Client: A lysine on one helix of the target, the HTH-type transcriptional regulator NsrR, sits among aromatic residues of an 82-residue minibinder.

The target is: MQLTIFTDYGLRSLMYLAAQPDRICSVREISEHYGISRNHLVKVVHRLAQLGLIHSRKGKGGGIQLAKPPEKFLLGNLVRQLEPNMNLVECFNQNTNTCKVVSACQLKYYLFEANESFIQTLNRHTLADAVTDKTLFLAVSRPE

The starting binder is: QTLIELLRDLLNAFDNFYNYPEDSPDEAEENRLYQAFLAALRRVVAFILGIDDPDDVDDDELEDYMYYFLIHYDEIKEAVAQ

Computed backbone of the complex, before any changes:
Amino acid sequence: MQLTIFTDYGLRSLMYLAAQPDRICSVREISEHYGISRNHLVKVVHRLAQLGLIHSRKGKGGGIQLAKPPEKFLLGNLVRQLEPNMNLVECFNQNTNTCKVVSACQLKYYLFEANESFIQTLNRHTLADAVTDKTLFLAVSRPE
Amino acid sequence: QTLIELLRDLLNAFDNFYNYPEDSPDEAEENRLYQAFLAALRRVVAFILGIDDPDDVDDDELEDYMYYFLIHYDEIKEAVAQ
């Protein structure tokens, strides 16, 4: 299982903001920090705003900030919101006989449980936990 | 041109850019759509600020309006939908 690049960039943007919770950040600085194209981050920022995860704050130049303190965001919930779908079972809807239907029902059920366990494991941690060492996190982002 | 017409152009250009598939092999087309979005945004900003030539809009100011648009997209879309 691989998270989409969109989810990856969304999580990276949220972690960058969480490392600096009191500062209004620009898309430009996030783009330069990670080496991610601005057009991709424009799409990500729009989606984060639609989800209510960020909003603009008053200040010079405008910018973005987390909508809540970093400790209020569960990582599993963030992944679920950012992924277009978590449908691990889509590929098993072709079973049509009693044996195949029984197998598809059981495997589909096990895959659903595994997906929920993945989310619940991530939900043991917050966005704040992901950036616990803020000094180390920000050190890799030196402007040069 | 009216502000409403410019905002409709902006919304359409953004929708074309945003909905272009991320896994498309045609990166040049995605970039063209992105540049069309920025051009539509320049025209809106120029209108708001009373600047005759959209190319004279300061890039930092354009970026500020872009953040506003991205965050308030739904409100702007609703206001224009008449």
């Amino acid at each position: 299982m691989q998270l989409t690049i969109f989810t990856d960039y969304g999580l990276r943007s949220l972690m960058y903001l969480a490392a600096q919770p009191d500062r209004i950040c620009s898309v430009r600085e996030i783009s330069e920090h990670y080496g991610i194209s601005r057009n991709h981050l424009v799409k990500v920022v729009h989606r984060l705003a639609q989800l209510g995860l960020i909003h603009s704050r008053k200040g010079k130049g405008g910018g973005i900030q987390l909508a809540k303190p970093p400790e209020k965001f569960l990582l599993g919930n963030l992944v679920r919101q950012l992924e277009p779908n978590m449908n691990l079972v889509e590929c098993f809807n072709q079973n049509t006989n009693t044996c195949k239907v029984v197998s598809a029902c059981q495997l589909k059920y096990y895959l659903f449980e595994a997906n929920e366990s993945f989310i619940q494991t991530l939900n043991r941690h917050t966005l704040a936990d992901a950036v616990t060492d803020k000094t180390l996190f920000l050190a890799v982002s030196r402007p040069e | 041109q009216t502000l409403i017409e410019l905002l409709r152009d902006l919304l359409n250009a953004f929708d074309n850019f945003y909905n272009y598939p991320e896994d498309s092999p045609d990166e040049a087309e995605e970039n063209r759509l992105y540049q069309a979005f920025l051009a539509a945004l320049r025209r809106v900003v120029a209108f708001i600020l009373g600047i005759d030539d959209p190319d004279d809009v300061d890039d930092d100011e354009l970026e500020d309006y872009m953040y506003y648009f991205l965050i308030h997209y739904d409100e702007i879309k609703e206001a224009v939908a008449q």

Consultant: That is target Lys43, which meets binder Phe17, Tyr18, Tyr20 and Glu30. All structures here, and all verdicts on binding, are computed rather than measured. Each trial edits the parent sequence, meaning the best design so far.

Client: Binder Phe14 touches target His46, while binder Tyr67 lies against target Ser26, Val27, Gly62 and Gly63, hydrogen-bonding to Val27's backbone. Would F14N+Y67N be a step backward?

Consultant: Yes, predicted binding worsens sharply. Asn14 hydrogen-bonds to His46, and Asn67 keeps only Gly63. Lost aromatic packing is the likely cause, though the two edits cannot be separated here.

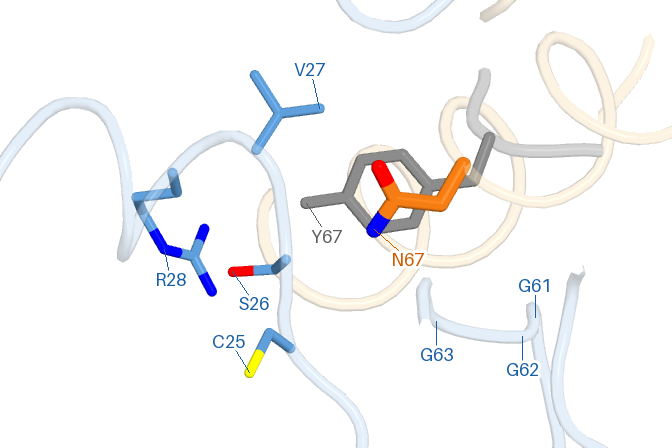
Y67N, with the old side chain gray, the new one orange, and target residues including Ser26, Val27, Gly62 and Gly63 blue. Each close-up shows one of several predicted models, with close polar atoms joined by dashes; a bond that most other predictions lack is treated as absent in the text.

Client: Binder Phe17 rests on target Asn39, Val42 and Lys43, with its backbone hydrogen-bonded to that lysine. In which direction does F17W push binding?

Consultant: Steeply downward, by prediction. Trp17 keeps those contacts, but binder Tyr20 loses its backbone hydrogen bond to Lys43. The larger ring may displace the neighboring binder loop.

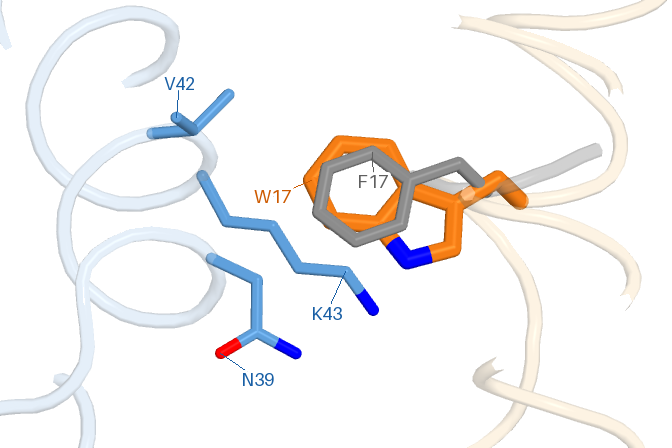
F17W beside target Asn39, Val42 and Lys43.

Client: Binder Tyr68 has no lasting contact with the target. Is Y68K bad news for binding?

Consultant: No, the prediction is neither good nor bad. Lys68 grazes target Gly59, and binder Tyr67 adds a hydrogen bond to the backbone of target Arg28. Position 68 seems peripheral.

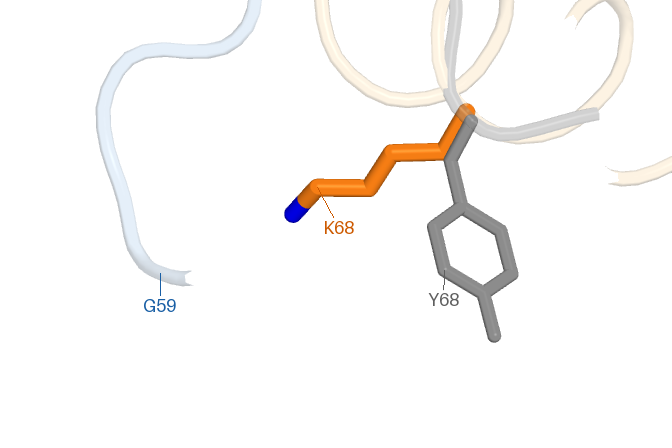
Y68K near target Gly59.

Client: Binder Met66 leans on target Val42. Would M66F be a step backward?

Consultant: No, a predicted step forward, and it enters the parent sequence. Phe66 still meets Val42, while binder Glu22, Tyr67 and Ile71 pick up target His40, Ile64 and His55, respectively. Binder Glu63 loses its salt bridge to target Arg28. The binder's third helix may settle differently, since the Val42 contact alone doesn't explain the gain.

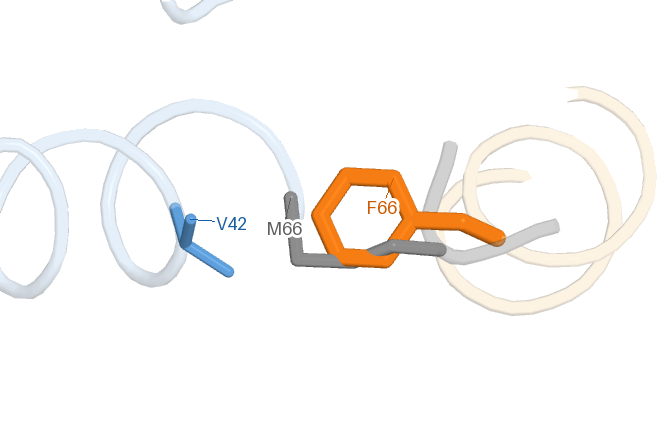
M66F beside target Val42.

Client: Binder Asp64 hydrogen-bonds to the backbone of target Gly62, and Phe17 still covers target Asn39, Val42 and Lys43. Which way does F17N+D64E push binding?

Consultant: Downward, in the model. Asn17 hydrogen-bonds to Asn39 and keeps the backbone bond to Lys43, but the ring's packing is gone. Glu64 only brushes target Gly59 and Gly61, and binder Glu30 loses its salt bridge to Lys43. Either edit could be responsible.

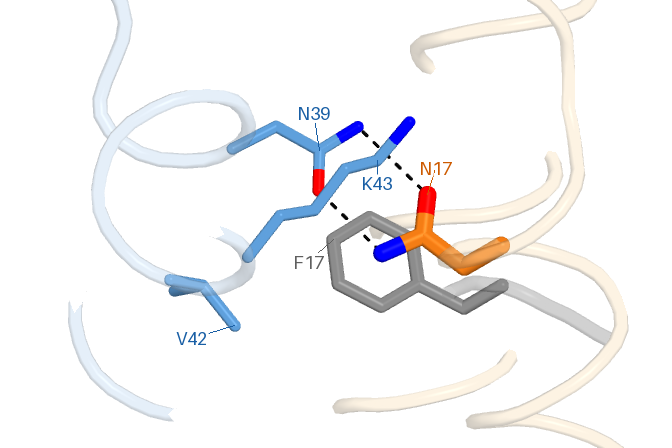
F17N with target Asn39, Val42 and Lys43.

Client: In a binder loop, Glu22 touches target His40. On the third helix, Ile71 contacts target Ala49, Ile54 and His55. Is E22M+I71Q bad news?

Consultant: No, it's good news for predicted binding, and both edits join the parent sequence. Met22 nestles among target Ile5, Phe6, Tyr9, His40 and Lys43, its backbone hydrogen-bonding to His40. Gln71 bonds to the backbone of target Ser56, and binder Glu30 gains a hydrogen bond to His40. Flexible, nonpolar methionine plausibly suits that largely hydrophobic patch, and glutamine the exposed strand backbone, but neither earns the credit alone.

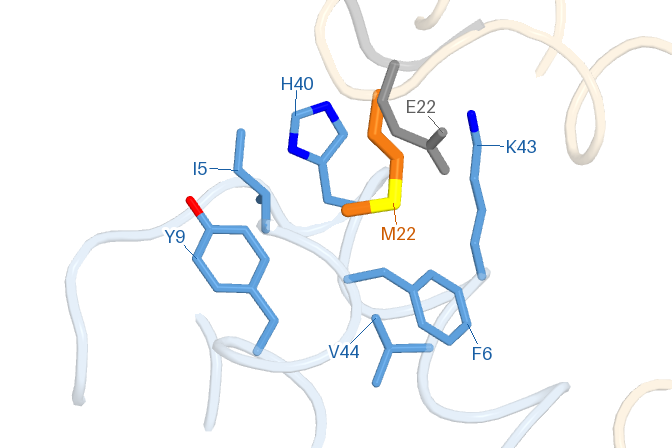
E22M among target Ile5, Phe6, Tyr9, His40 and Lys43.

Client: Binder Asp60 just skims target Lys60 and Gly61. Would D60P set this binder back?

Consultant: No, the prediction is more like standing still. Pro60 skims the same pair. Proline is probably tolerated because it sits near the start of the third helix, where its rigid backbone does little harm.

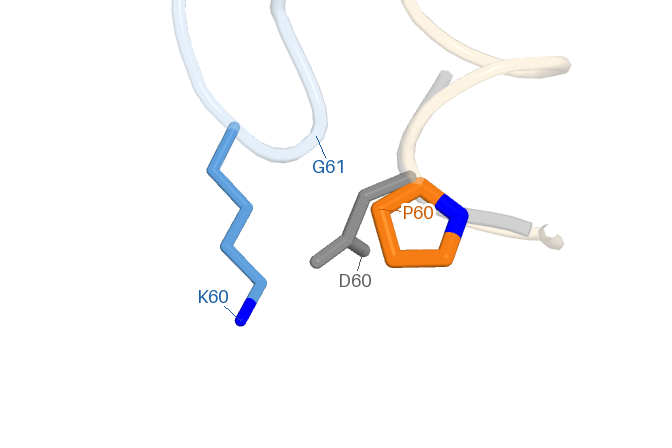
D60P near target Lys60 and Gly61.

Client: Binder Asp74 hydrogen-bonds to target Gln50, and Phe17 remains against target Asn39, Val42 and Lys43. Where does F17W+D74Y send binding?

Consultant: Far downward, as computed. Tyr74 keeps the Gln50 bond and Trp17 adds one to Asn39, but binder Met22 loses its backbone bond to target His40. Tryptophan also did badly alone, so crowding at position 17 is the likelier cause.

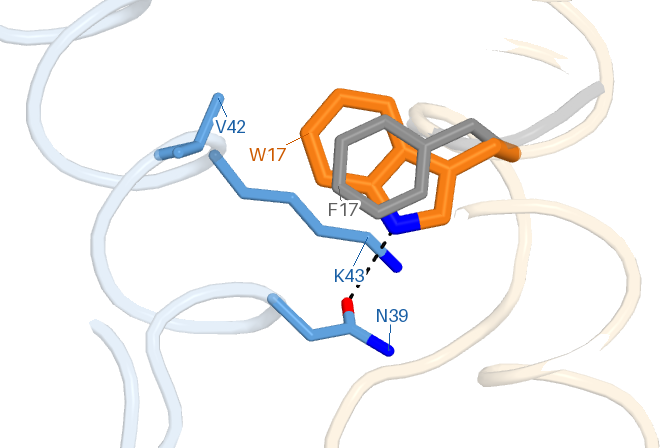
F17W, from F17W+D74Y, against target Asn39, Val42 and Lys43.

Client: Binder Tyr18 lies across target Lys43 and His46. Is Y18T bad news?

Consultant: Yes, it's bad news for predicted binding. Thr18 reaches only Lys43, and binder Met22 loses both its Lys43 contact and its backbone bond to target His40. Threonine branches close to the backbone, which may unsettle the first helix and the loop after it.

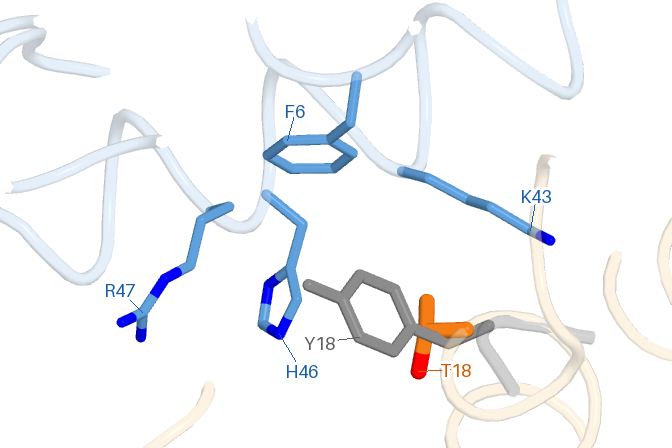
Y18T with target Phe6, Lys43, His46 and Arg47.

Client: Binder Phe14 sits against target His46, and Gln71 bonds to the backbone of target Ser56. Would F14L+Q71S be a step backward?

Consultant: Yes, modelled binding worsens. Leu14 still touches His46, and Ser71 bonds to Ser56 through its own backbone. Binder Met22 loses its bond to target His40, and binder Glu30 packs less. The smaller side chains may fit less snugly, but I can't assign the loss to one.

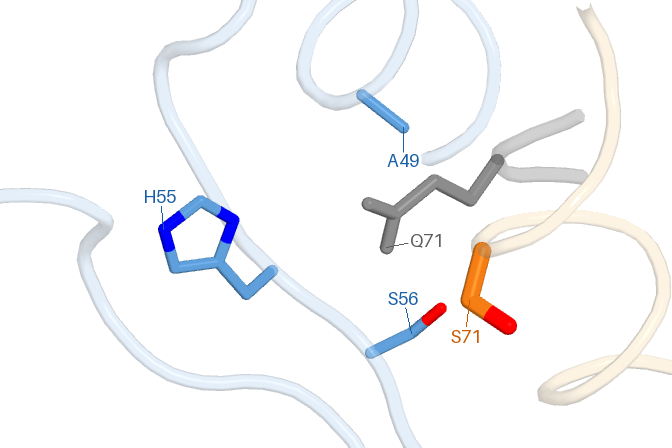
Q71S beside target Ala49, His55 and Ser56.

Client: On the binder's second helix, Tyr34 contacts target Asn39 and Val42. In which direction does Y34F push binding?

Consultant: Nowhere; the prediction stays put. Phe34 keeps both contacts, suggesting that the hydroxyl contributes little.

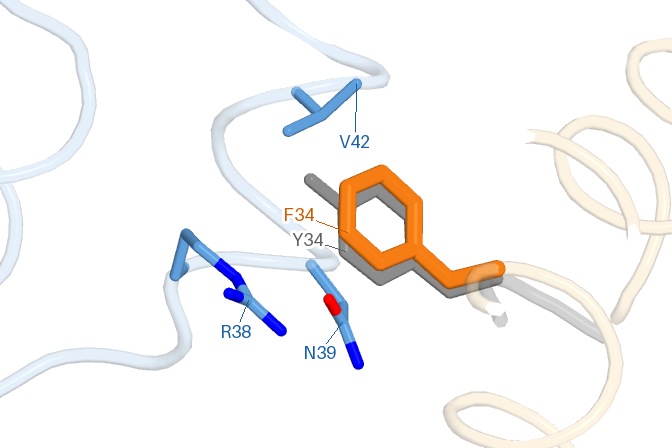
Y34F near target Arg38, Asn39 and Val42.

Client: Binder Glu30 touches target Asn39, hydrogen-bonds to His40 and forms a salt bridge with Lys43. Is E30D bad news?

Consultant: No, neither good nor bad in the model. Asp30 gives up the His40 bond, makes one to Asn39 and retains the salt bridge. The negative charge may matter more than side-chain length.

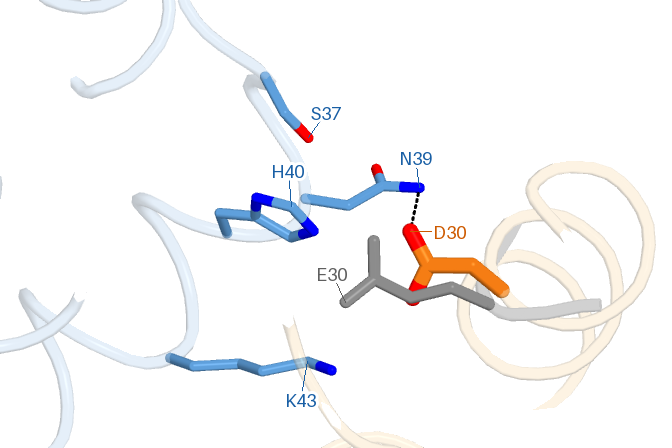
E30D with target Ser37, Asn39, His40 and Lys43.

Client: Binder Tyr67 fits against target Val27, Gly62, Gly63 and Ile64, bonding to Val27's backbone. Would Y67D be a step backward?

Consultant: Yes, predicted binding worsens greatly. Asp67 makes only glancing contact with target Ser26, Val27 and Gly61. Glycines leave backbone exposed for a flat ring to lie on, and aspartate, like asparagine earlier, is probably too short and polar to take that role.

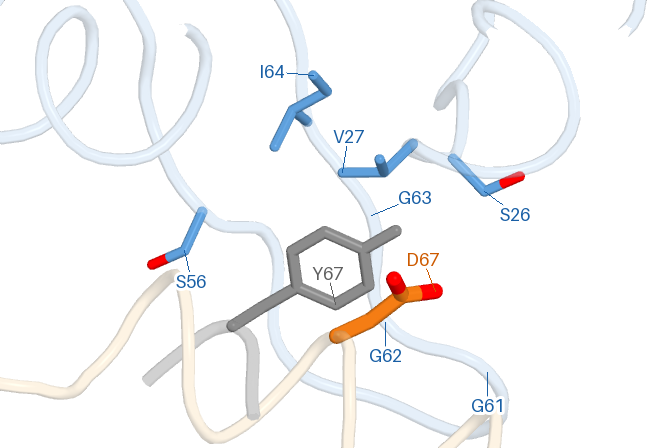
Y67D amid target Ser26, Val27 and Gly61 through Ile64.

Client: The parent sequence still has Tyr18 against target Lys43 and His46. Which way does Y18N move binding?

Consultant: Nowhere much, by prediction. Asn18 scarcely reaches either residue, so the ring appears dispensable. Unlike threonine, it leaves binder Met22's contacts intact, which may account for the difference.

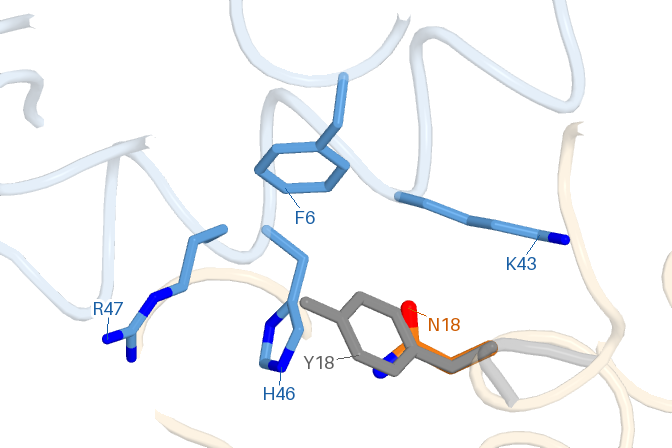
Y18N near target Phe6, Lys43, His46 and Arg47.

Client: Binder Asn31 hydrogen-bonds to target Asn39, and binder Glu63 touches target Gly61. Is N31D+E63Q bad news?

Consultant: No, the computed result is neutral. Both contacts persist, and Asp31 adds a salt bridge to target Arg38. An exposed charge pair may barely repay the cost of shedding water, or the edits may offset each other.

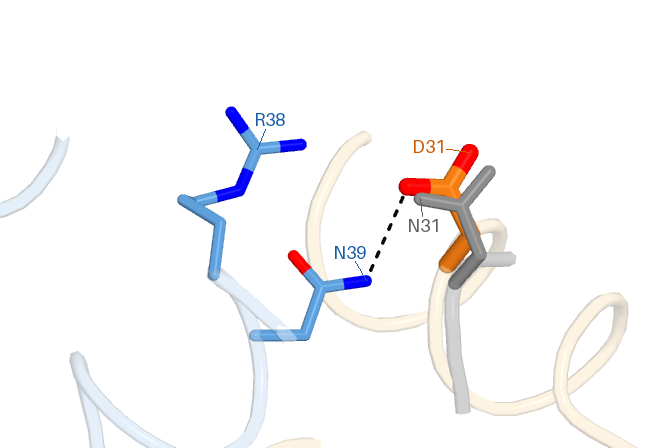
N31D beside target Arg38 and Asn39.

Client: Binder Phe66 rests on target Val42. Would F66V lose ground?

Consultant: No, expected binding stands about still. Val66 has no persistent target contact, so touching Val42 from here seems unnecessary. The contacts don't explain why valine matches phenylalanine when methionine fell short.

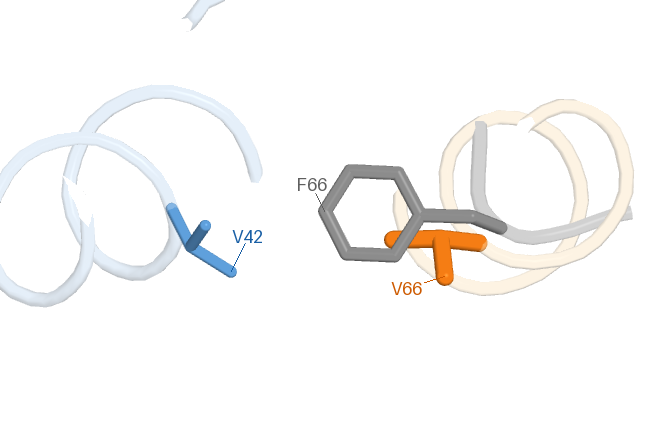
F66V near target Val42.

Client: Binder Tyr18 meets target Lys43 and His46, and binder Tyr34 meets target Asn39 and Val42. In which direction does Y18L+Y34F push binding?

Consultant: Nowhere; it is predicted to stay put. Both replacements keep those partners, and Phe34 also reaches target Arg38, while binder Met22 slips off target Ile5. Neither hydroxyl appears necessary.

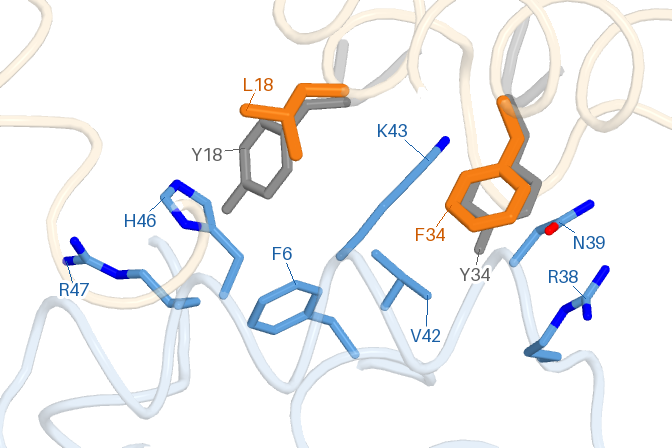
Y18L+Y34F with target Arg38, Asn39, Val42, Lys43 and His46.

Client: Binder Leu70 presses against target Val42 and His46, its backbone hydrogen-bonding to the histidine. Is L70R bad news?

Consultant: Yes, very bad news for predicted binding. Arg70 hydrogen-bonds to His46 and extends to target Ala49 and Ser56, but leaves Val42. Binder Met22 and Asn31 lose their bonds to target His40 and Asn39. A long, charged side chain probably fits poorly where leucine covered a nonpolar surface.

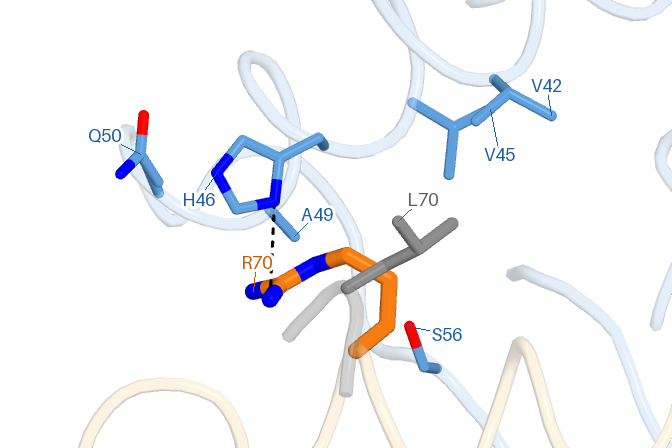
L70R among target Val42, His46, Ala49 and Ser56.

Client: Which design comes out best overall?

Consultant: The one carrying E22M+M66F+I71Q. It is predicted to bind far better than the start, and its interface is modelled with confidence.

Its sequence is: QTLIELLRDLLNAFDNFYNYPMDSPDEAEENRLYQAFLAALRRVVAFILGIDDPDDVDDDELEDYFYYFLQHYDEIKEAVAQ

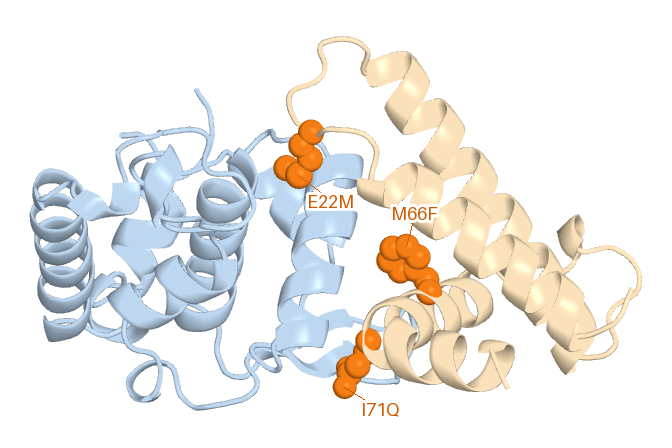
The final complex, with the target pale blue, the binder pale orange and the side chains that differ from the start as orange spheres.

Client: What does this target want from a binder?

Consultant: The predictions favor well-sized nonpolar side chains along the target helix from Asn39 to His46, especially binder Phe17 and Leu70. They also favor binder Tyr67, whose ring lies on the target's glycine-rich stretch while its hydroxyl reaches the backbone of target Val27. Binder Met22, on the patch around target Phe6, and Gln71, at the backbone of target Ser56, are favored as a pair. Binder Phe14 is worth keeping, though it never changes alone.

Elsewhere the models allow latitude. Binder position 30 pairs with target Lys43 using either acid, 34 takes tyrosine or phenylalanine, 66 phenylalanine or valine, and 18 tyrosine, leucine or asparagine. Peripheral positions 60 and 68 tolerate the edits tried.

The predictions argue against tryptophan at binder position 17, threonine at 18, short polar residues at 67 and arginine at 70. They also give no reason to trade close packing for an extra hydrogen bond or salt bridge.